A tryptophan sits on a helix of the target, with a phenylalanine a turn before it and a histidine a turn after. It offers a broad, greasy aromatic surface, and polar loop residues lie close by. The target is a DUF938 domain-containing protein from a Gammaproteobacteria bacterium, and the binder is a nanobody. Every structure and every binding effect described here is a computed prediction, not a laboratory result.

Target sequence: MIDLLGNNEDLSRVDAIVCINVAHIVAWTGVERLFSIAANILESRGVLYFYGPYRYPDRTLEPSNVAFDRWLKEHNPVSGIRDYAAVESLAESSGFTLGGDRSMPSNNRSIWWVRETPAQQNDR

Starting nanobody: QVQLQESGGGLVQAGGSLRLSCAASGTTFSEFITGWYRQAPGKEREFVATIDSLGITNYADSVKGRFTISRDNAKNTVYLQMNSLKPEDTAVYYCAVLLLGPFDPSNFKSYWGQGTQVTVSS

Modelled complex:
Amino acid sequence: MIDLLGNNEDLSRVDAIVCINVAHIVAWTGVERLFSIAANILESRGVLYFYGPYRYPDRTLEPSNVAFDRWLKEHNPVSGIRDYAAVESLAESSGFTLGGDRSMPSNNRSIWWVRETPAQQNDR
Amino acid sequence: QVQLQESGGGLVQAGGSLRLSCAASGTTFSEFITGWYRQAPGKEREFVATIDSLGITNYADSVKGRFTISRDNAKNTVYLQMNSLKPEDTAVYYCAVLLLGPFDPSNFKSYWGQGTQVTVSS
Repeated sequence: MIDLLGNNEDLSRVDAIVCINVAHIVAWTGVERLFSIAANILESRGVLYFYGPYRYPDRTLEPSNVAFDRWLKEHNPVSGIRDYAAVESLAESSGFTLGGDRSMPSNNRSIWWVRETPAQQNDR
Repeated sequence: QVQLQESGGGLVQAGGSLRLSCAASGTTFSEFITGWYRQAPGKEREFVATIDSLGITNYADSVKGRFTISRDNAKNTVYLQMNSLKPEDTAVYYCAVLLLGPFDPSNFKSYWGQGTQVTVSS
């Protein structure tokens, strides 16, 4: 357990973070915070795993995901199915490289991001 | 069998404060979106405030700066602190929780409390 108030005497980094149905539920600022937290606590080459639906520019969002996106926004206006391209851009600027993106049942995706070591990433 | 129970409504003068509570059984608030919504007579239900699984809050523009949503995970309870109340805040206030199936995200539901009346007099 990590105490964000600074009471972590034996804090260790982790190898993986698994987020199931998080990126479309939280506000975009929450997605940004997830990548920031992941960059801080993942080991070098650690994995940030996302499971859920995404919007891609080269295809039409499936009818089930259109309905789901509407339902999300009716309950929380800042939630919603994310554009894959926006998440990819955020991941790269946060020091992550795409590890994979796989089709899953019910029009969902498994997408995982690999944390780069600081010595392997050029300062920009 | 998810059950939500609101409390803390009542009659208050403009400029006053109220604190609403929503206690849950059969689910855990910390893993899902929980929020407050309101419905005034003759109007559609509208979003007031939400708190997501990461603890990030969002507010309707009409209440921003006056209302604060919070969550006590140990008590499985979500709160709405309402300050500087106005007559236009008069409504039945509902809490709701959004639930998703972890391995079948197309299986989504919302659960709603019975509502608590807030009346703000001039």

Residues are counted straight along each chain, not by an antibody numbering scheme. The tryptophan is W71, flanked by F68 and H75. In the starting model, the nanobody's third loop (CDR3) covers it with L98, L100 and F108. CDR2 reaches a second greasy patch, around target V26 and L34, through L54. CDR1 adds I33, beside target I25 and N76. Each mutant below is built on the current lead, which at first is the starting nanobody. Try to answer each problem before reading its solution.

Problem: In CDR3, D104 becomes the longer glutamate and F108 becomes leucine. Assuming the D104E/F108L mutant were built, would it beat the current lead at binding the target?

Solution: Probably not; D104E/F108L is predicted to fall short. D104 hydrogen-bonds to target S106, whereas E104 hardly meets it. L108 still packs on F68 and W71, as F108 does, but it has no aromatic ring to set against theirs, which may be part of the cost. The backbone hydrogen bond from binder G101 to target N21 also disappears. The two mutations come together, so neither can be blamed alone. The starting nanobody remains the lead.

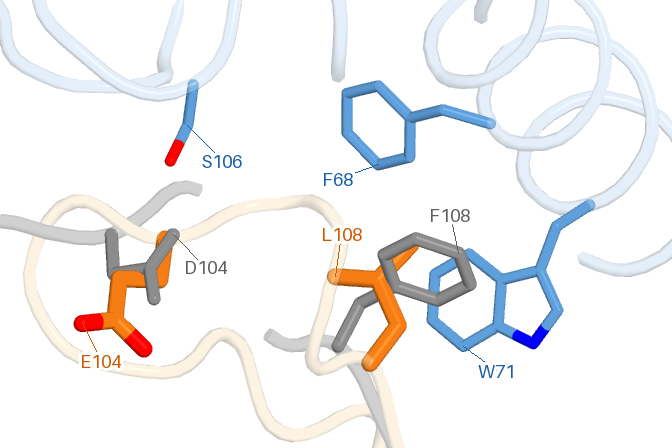
D104E and F108L beside target F68, W71 and S106, with old side chains in gray, new ones in orange and target residues in blue. Each close-up shows one of several predicted models, with close polar atoms joined by dashes; the text counts only contacts that most of the models share.

Problem: N58, in CDR2, becomes histidine, and F103, in CDR3, becomes tyrosine. Does the N58H/F103Y mutant show enhanced predicted affinity over the current lead?

Solution: No, N58H/F103Y is predicted to be comparable. N58 packs on target V78; H58 packs on V78 and P77. F103 only grazes target Y51, while Y103 packs on it and makes backbone hydrogen bonds to Y51, S106 and N108. Against that, binder S110 loses both its hydrogen bond to H75 and its packing there. The gains and losses may simply cancel. Neither mutation is carried forward.

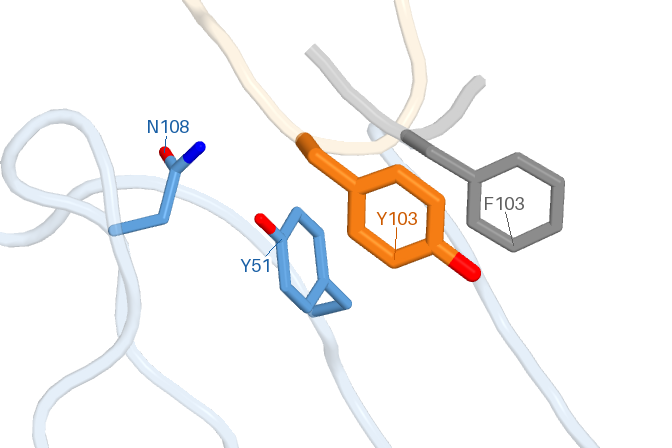
F103Y beside target Y51 and N108.

Problem: I33, in CDR1, becomes leucine, a side chain of the same size and greasiness but a different shape. Which direction does predicted binding move with I33L?

Solution: Upward; I33L is predicted to bind better. The contacts at the position itself don't show why: I33 packs on target I25 and N76, while L33 keeps only N76. Elsewhere, L54 gains a backbone hydrogen bond to target R33, and P102 now packs on I20. D104 loses its bond to S106, so that bond seems dispensable here. The better fit may come from the loops resettling slightly. This mutation stands alone, so the predicted gain belongs to it, and L33 joins the current lead.

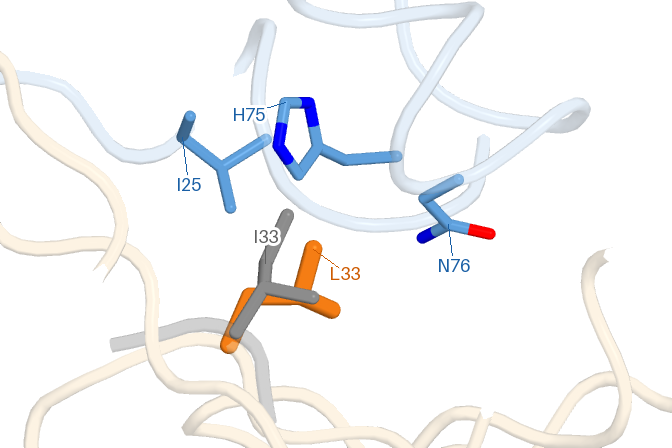
I33L beside target I25, H75 and N76.

Problem: The new L33 becomes tyrosine, and L98, in CDR3, becomes glutamate. Could you describe how the L33Y/L98E mutant is predicted to fare against the current lead?

Solution: It fares far worse. In the lead, L33 packs on N76 and L98 packs on W71 and H75. With L33Y/L98E, the model no longer settles on a trustworthy placement, so there are no new contacts to read. A likely problem is the negative charge of E98, put where a greasy side chain had lain against W71. The bulkier Y33 may contribute too, and the pair doesn't separate them. The lead keeps both leucines.

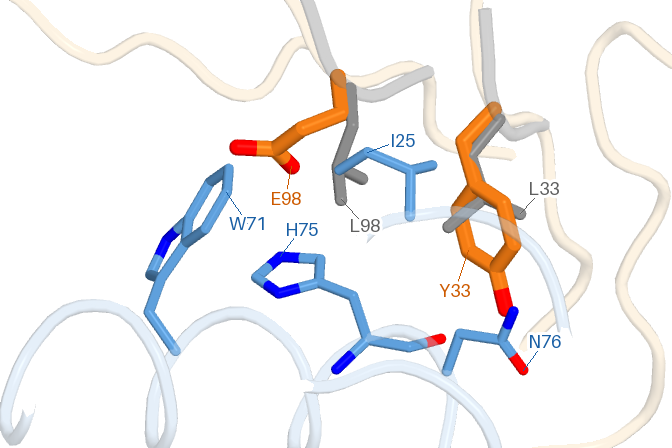
L33Y and L98E, laid onto the earlier design's pose, beside target I25, W71, H75 and N76.

Problem: Two CDR3 residues change: P105 becomes arginine and F108 becomes tyrosine. Assuming the P105R/F108Y mutant were built, would it beat the current lead?

Solution: Most likely, yes; P105R/F108Y is predicted to bind better. P105 packs only on target N108. R105 hydrogen-bonds to N65 and N108 and to the backbone of S106 and N107, and it also packs on F68. A long, charged side chain can plausibly satisfy polar groups that proline cannot. Y108 keeps the aromatic packing of F108 on F68 and W71. The new contacts point towards R105, but no single mutant isolates it. Both mutations enter the current lead.

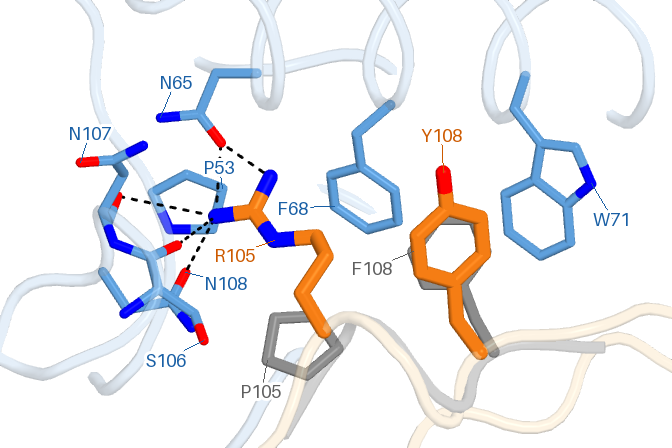
P105R and F108Y beside target P53, N65, F68, W71, S106, N107 and N108.

Problem: Two greasy CDR2 residues, L54 and I56, both become tryptophan. Does the L54W/I56W mutant show enhanced predicted affinity over the current lead?

Solution: No, it is strongly diminished. L54 packs on target V26, G30 and L34 and makes a backbone hydrogen bond to R33. W54 keeps L34, picks up I2 and V22, and loses the rest. W56 takes over packing on V26 and G30, where I56 had made only light contact. Meanwhile L100 loses I25 and P102 loses I20. Two such large side chains are probably too much for this patch. The lead is unchanged.

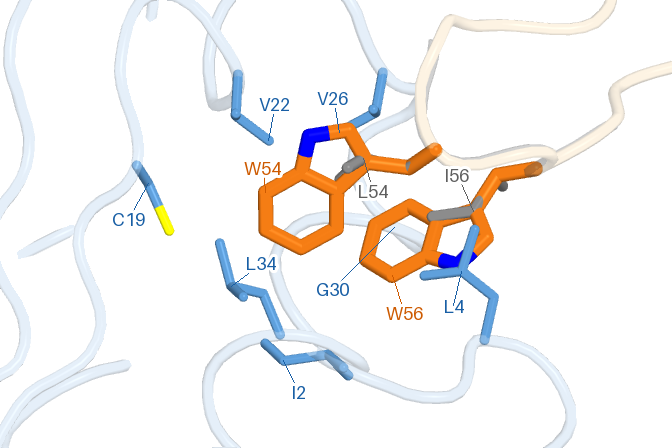
L54W and I56W, with the old binder laid onto the new pose, beside target I2, L4, C19, V22, V26, G30 and L34.

Problem: L54 becomes tryptophan again, this time with G101, in CDR3, changed to threonine. Which direction does predicted binding move with L54W/G101T?

Solution: Downward, and by a large margin. W54 now packs on target L4, I17, C19 and L34, giving up V26, G30 and the backbone bond to R33. T101 only brushes N21, where G101 makes a backbone hydrogen bond. P102 also leaves I20. The size of W54 is again a plausible cause, but the lost bond at 101 could matter as much. L54 and G101 stay in the lead.

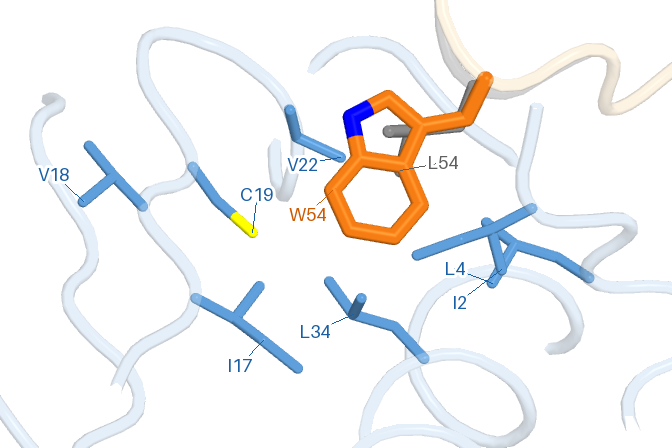
L54W, with the old binder laid onto the new pose, beside target I2, L4, I17, V18, C19, V22 and L34.

Problem: D52, in CDR2, loses its charge by becoming asparagine, while K109, in CDR3, swaps a positive charge for a negative one as aspartate. Could you describe how the D52N/K109D mutant is predicted to fare?

Solution: It fares far worse than the current lead. D52 packs on target V26, and K109 makes only slight contact with W71. After D52N/K109D, the model has no placement it trusts, so the old contacts cannot be compared with new ones. Both mutations shift the binder's charge in the negative-to-neutral or positive-to-negative sense, but the contacts don't say which does the harm. Neither is kept.

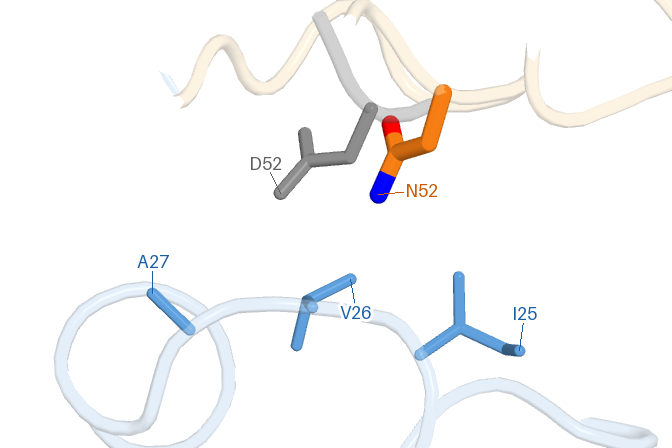
D52N beside target I25, V26 and A27.

Problem: Neighbors L54 and G55, at the tip of CDR2, both become tyrosine. Assuming the L54Y/G55Y mutant were built, would it beat the current lead?

Solution: Probably not; it is predicted to fall far short. L54 holds target V26, G30 and L34, while G55 has no lasting contact with the target. With both tyrosines in place, the predicted pose is too uncertain to interpret. Two bulky, partly polar rings may not fit where a leucine and a bare glycine do. The two effects can't be separated, and the lead stands.

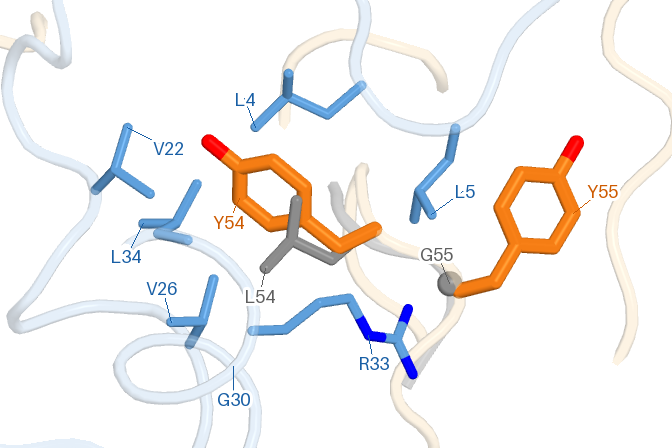
L54Y and G55Y, laid onto the earlier design's pose, beside target L4, L5, V22, V26, G30, R33 and L34.

Problem: T50 becomes proline and I56 becomes tyrosine, both in CDR2. Does the T50P/I56Y mutant show enhanced predicted affinity over the current lead?

Solution: No, it is diminished. T50 hydrogen-bonds to target N76 and packs on it; P50 keeps the packing alone, since its side chain cannot hydrogen-bond. That lost bond is a reasonable suspect. Y56 packs on T29 and G30, firmer contact than I56 makes, and D52 gains a hydrogen bond to the backbone of A27. Yet L54 loses its backbone bond to R33, and P102 loses I20. The lead keeps T50 and I56.

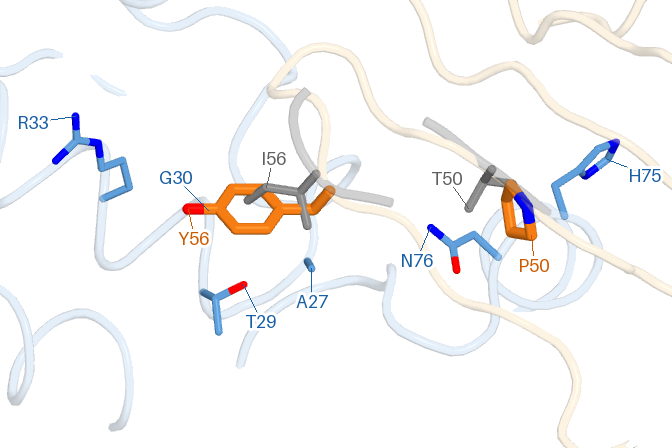
T50P and I56Y beside target A27, T29, G30, R33, H75 and N76.

Problem: L54 becomes tyrosine, and L100, in the middle of CDR3, becomes proline. Which direction does predicted binding move with L54Y/L100P?

Solution: Steeply downward. L100 packs on target N21, I25, F68 and W71, but P100 holds on to none of them. Losing that greasy contact probably costs a good deal, even though Y108 now reaches I25. Y54 packs on L4, V26 and G30 but gives up L34 and the backbone bond to R33. D52 and P102 lose their packing as well. Both leucines remain in the lead.

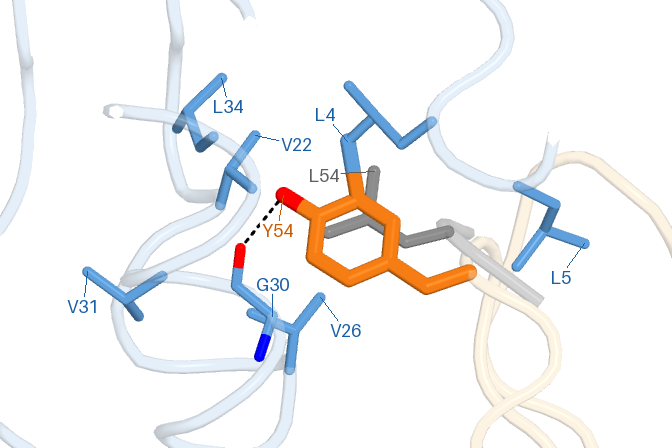
L54Y beside target L4, L5, V22, V26, G30, V31 and L34.

Problem: D52 becomes arginine, reversing its charge, and Y108 returns to phenylalanine, losing only a hydroxyl. Could you describe how the D52R/Y108F mutant is predicted to fare?

Solution: It fares far worse than the current lead. No dependable pose emerges, so the contacts of R52 and F108 remain unknown. Phenylalanine at 108 packed well on F68 and W71 in earlier leads, which makes the reversed charge at 52 the likelier culprit. That is an inference, as D52R isn't tried alone. The lead retains D52 and Y108.

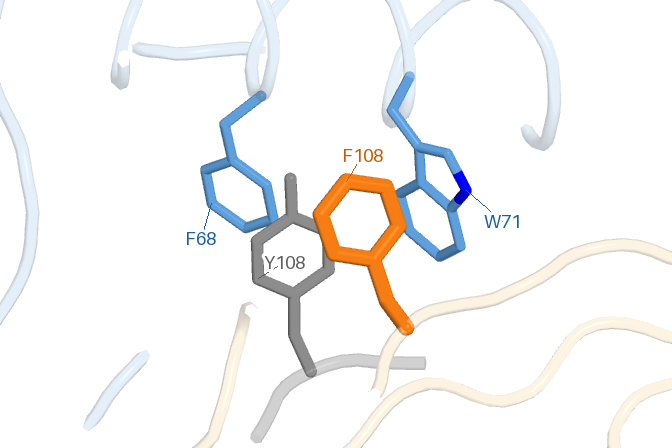
Y108F beside target F68 and W71.

Problem: L54 becomes tryptophan, and R105 is cut down to asparagine. Assuming the L54W/R105N mutant were built, would it beat the current lead?

Solution: Probably not; it is predicted to fall far short. N105 still packs on F68 and bonds to target N108, but it loses N65 and the backbone of S106 and N107, perhaps because it is shorter than arginine. W54 packs on I2, V22, V26 and L34, without G30 or the bond to R33. D104 regains its bond to S106, which doesn't rescue the mutant. L54 and R105 stay.

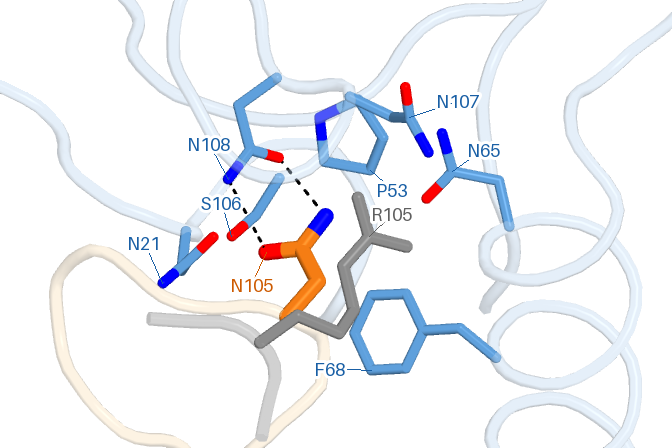
R105N beside target N21, P53, N65, F68, S106, N107 and N108.

Problem: L54 becomes the polar asparagine, and S110, near the end of CDR3, becomes the greasy isoleucine. Does the L54N/S110I mutant show enhanced predicted affinity over the current lead?

Solution: No, it is strongly diminished. L54 packs on V26, G30 and L34, and S110 both packs on and hydrogen-bonds to H75. The mutant's pose is too unsure to show what replaces these. Each mutation puts the opposite polarity into its site, a plausible reason for the loss, though the share of each is unknown. Neither is adopted.

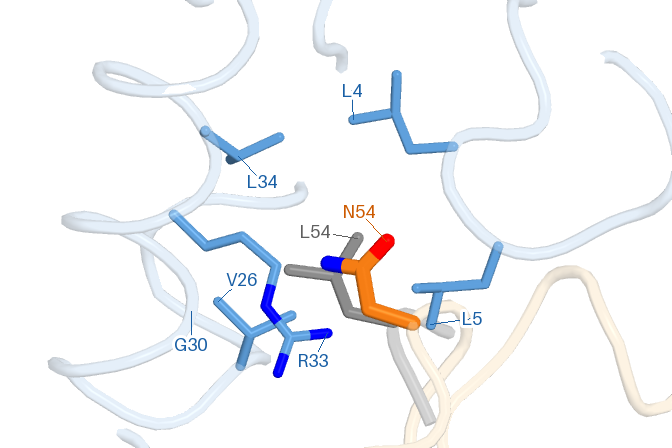
L54N, laid onto the earlier design's pose, beside target L4, L5, V26, G30, R33 and L34.

Problem: In CDR3, L98 becomes the small, polar serine and P102 becomes phenylalanine. Which direction does predicted binding move with L98S/P102F?

Solution: Downward, by a large margin. L98 packs on W71 and H75; S98 keeps W71 only. Serine offers little greasy surface, which probably hurts here. F102 does well by its own contacts, packing on I20 as P102 does and adding a backbone hydrogen bond to N21. L54, however, loses its backbone bond to R33. The lead keeps L98 and P102.

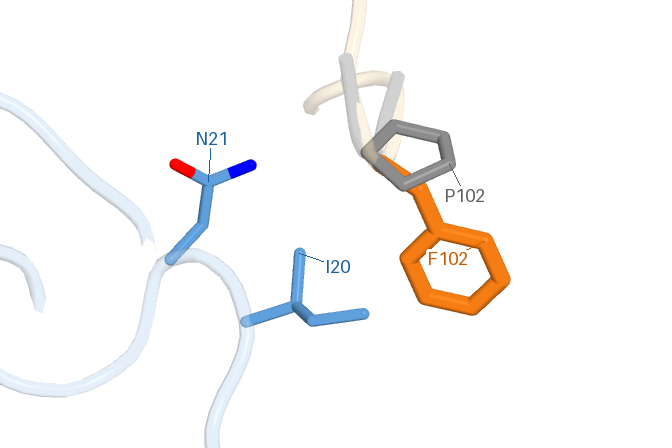
P102F beside target I20 and N21.

Problem: S53, in CDR2, becomes isoleucine, and L100, in CDR3, becomes the slightly smaller valine. Could you describe how the S53I/L100V mutant is predicted to fare?

Solution: It fares better than the current lead. S53 barely meets target V26, whereas I53 packs on V22, a sensible pairing of greasy side chains. V100 keeps every partner of L100: N21, I25, F68 and W71. P102 loses I20, apparently without serious cost. I53 brings the visible new contact, but the two mutations aren't tested apart. Both become part of the lead.

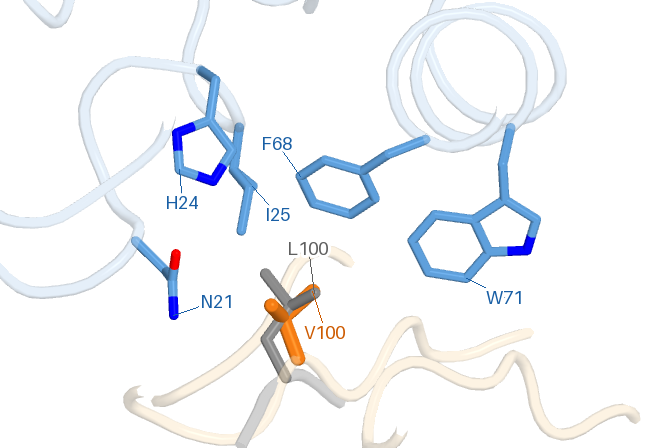
L100V beside target N21, H24, I25, F68 and W71.

The best design overall is this S53I/L100V mutant, which also carries I33L, P105R and F108Y. It is predicted to bind far better than the starting nanobody.

Best design: QVQLQESGGGLVQAGGSLRLSCAASGTTFSEFLTGWYRQAPGKEREFVATIDILGITNYADSVKGRFTISRDNAKNTVYLQMNSLKPEDTAVYYCAVLLVGPFDRSNYKSYWGQGTQVTVSS

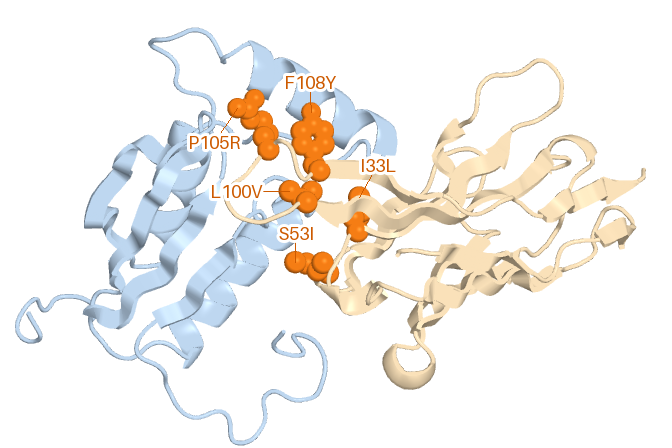
The whole complex, with the target in pale blue, the binder in pale orange and the side chains that differ from the start as orange spheres.

What does this target want from a binder? Around W71, F68 and H75, the predictions favor greasy side chains: leucine at 98, leucine or valine at 100, and an aromatic residue at 108. Glutamate or serine at 98, proline at 100 and leucine at 108 all appear in losing pairs, so avoid them, while remembering that none is tested alone.

At the V26 and L34 patch, keep L54. Tryptophan, tyrosine and asparagine there all come with large predicted losses, though always beside a second mutation. Isoleucine at 53 looks useful against V22. Keep aspartate at 52, since neither asparagine nor arginine fares well in its pair.

For the polar rim, the predictions favor a long, charged arginine at 105, reaching N65 and the loop around S106. Threonine at 50 suits N76, glycine at 101 allows a backbone bond to N21, and serine at 110 suits H75; the evidence for these three is thinner. The bond from D104 to S106 and the packing of P102 on I20 come and go without deciding the outcome. The clearest single lesson is at 33, where leucine is predicted to beat isoleucine, even though the contacts don't fully say why.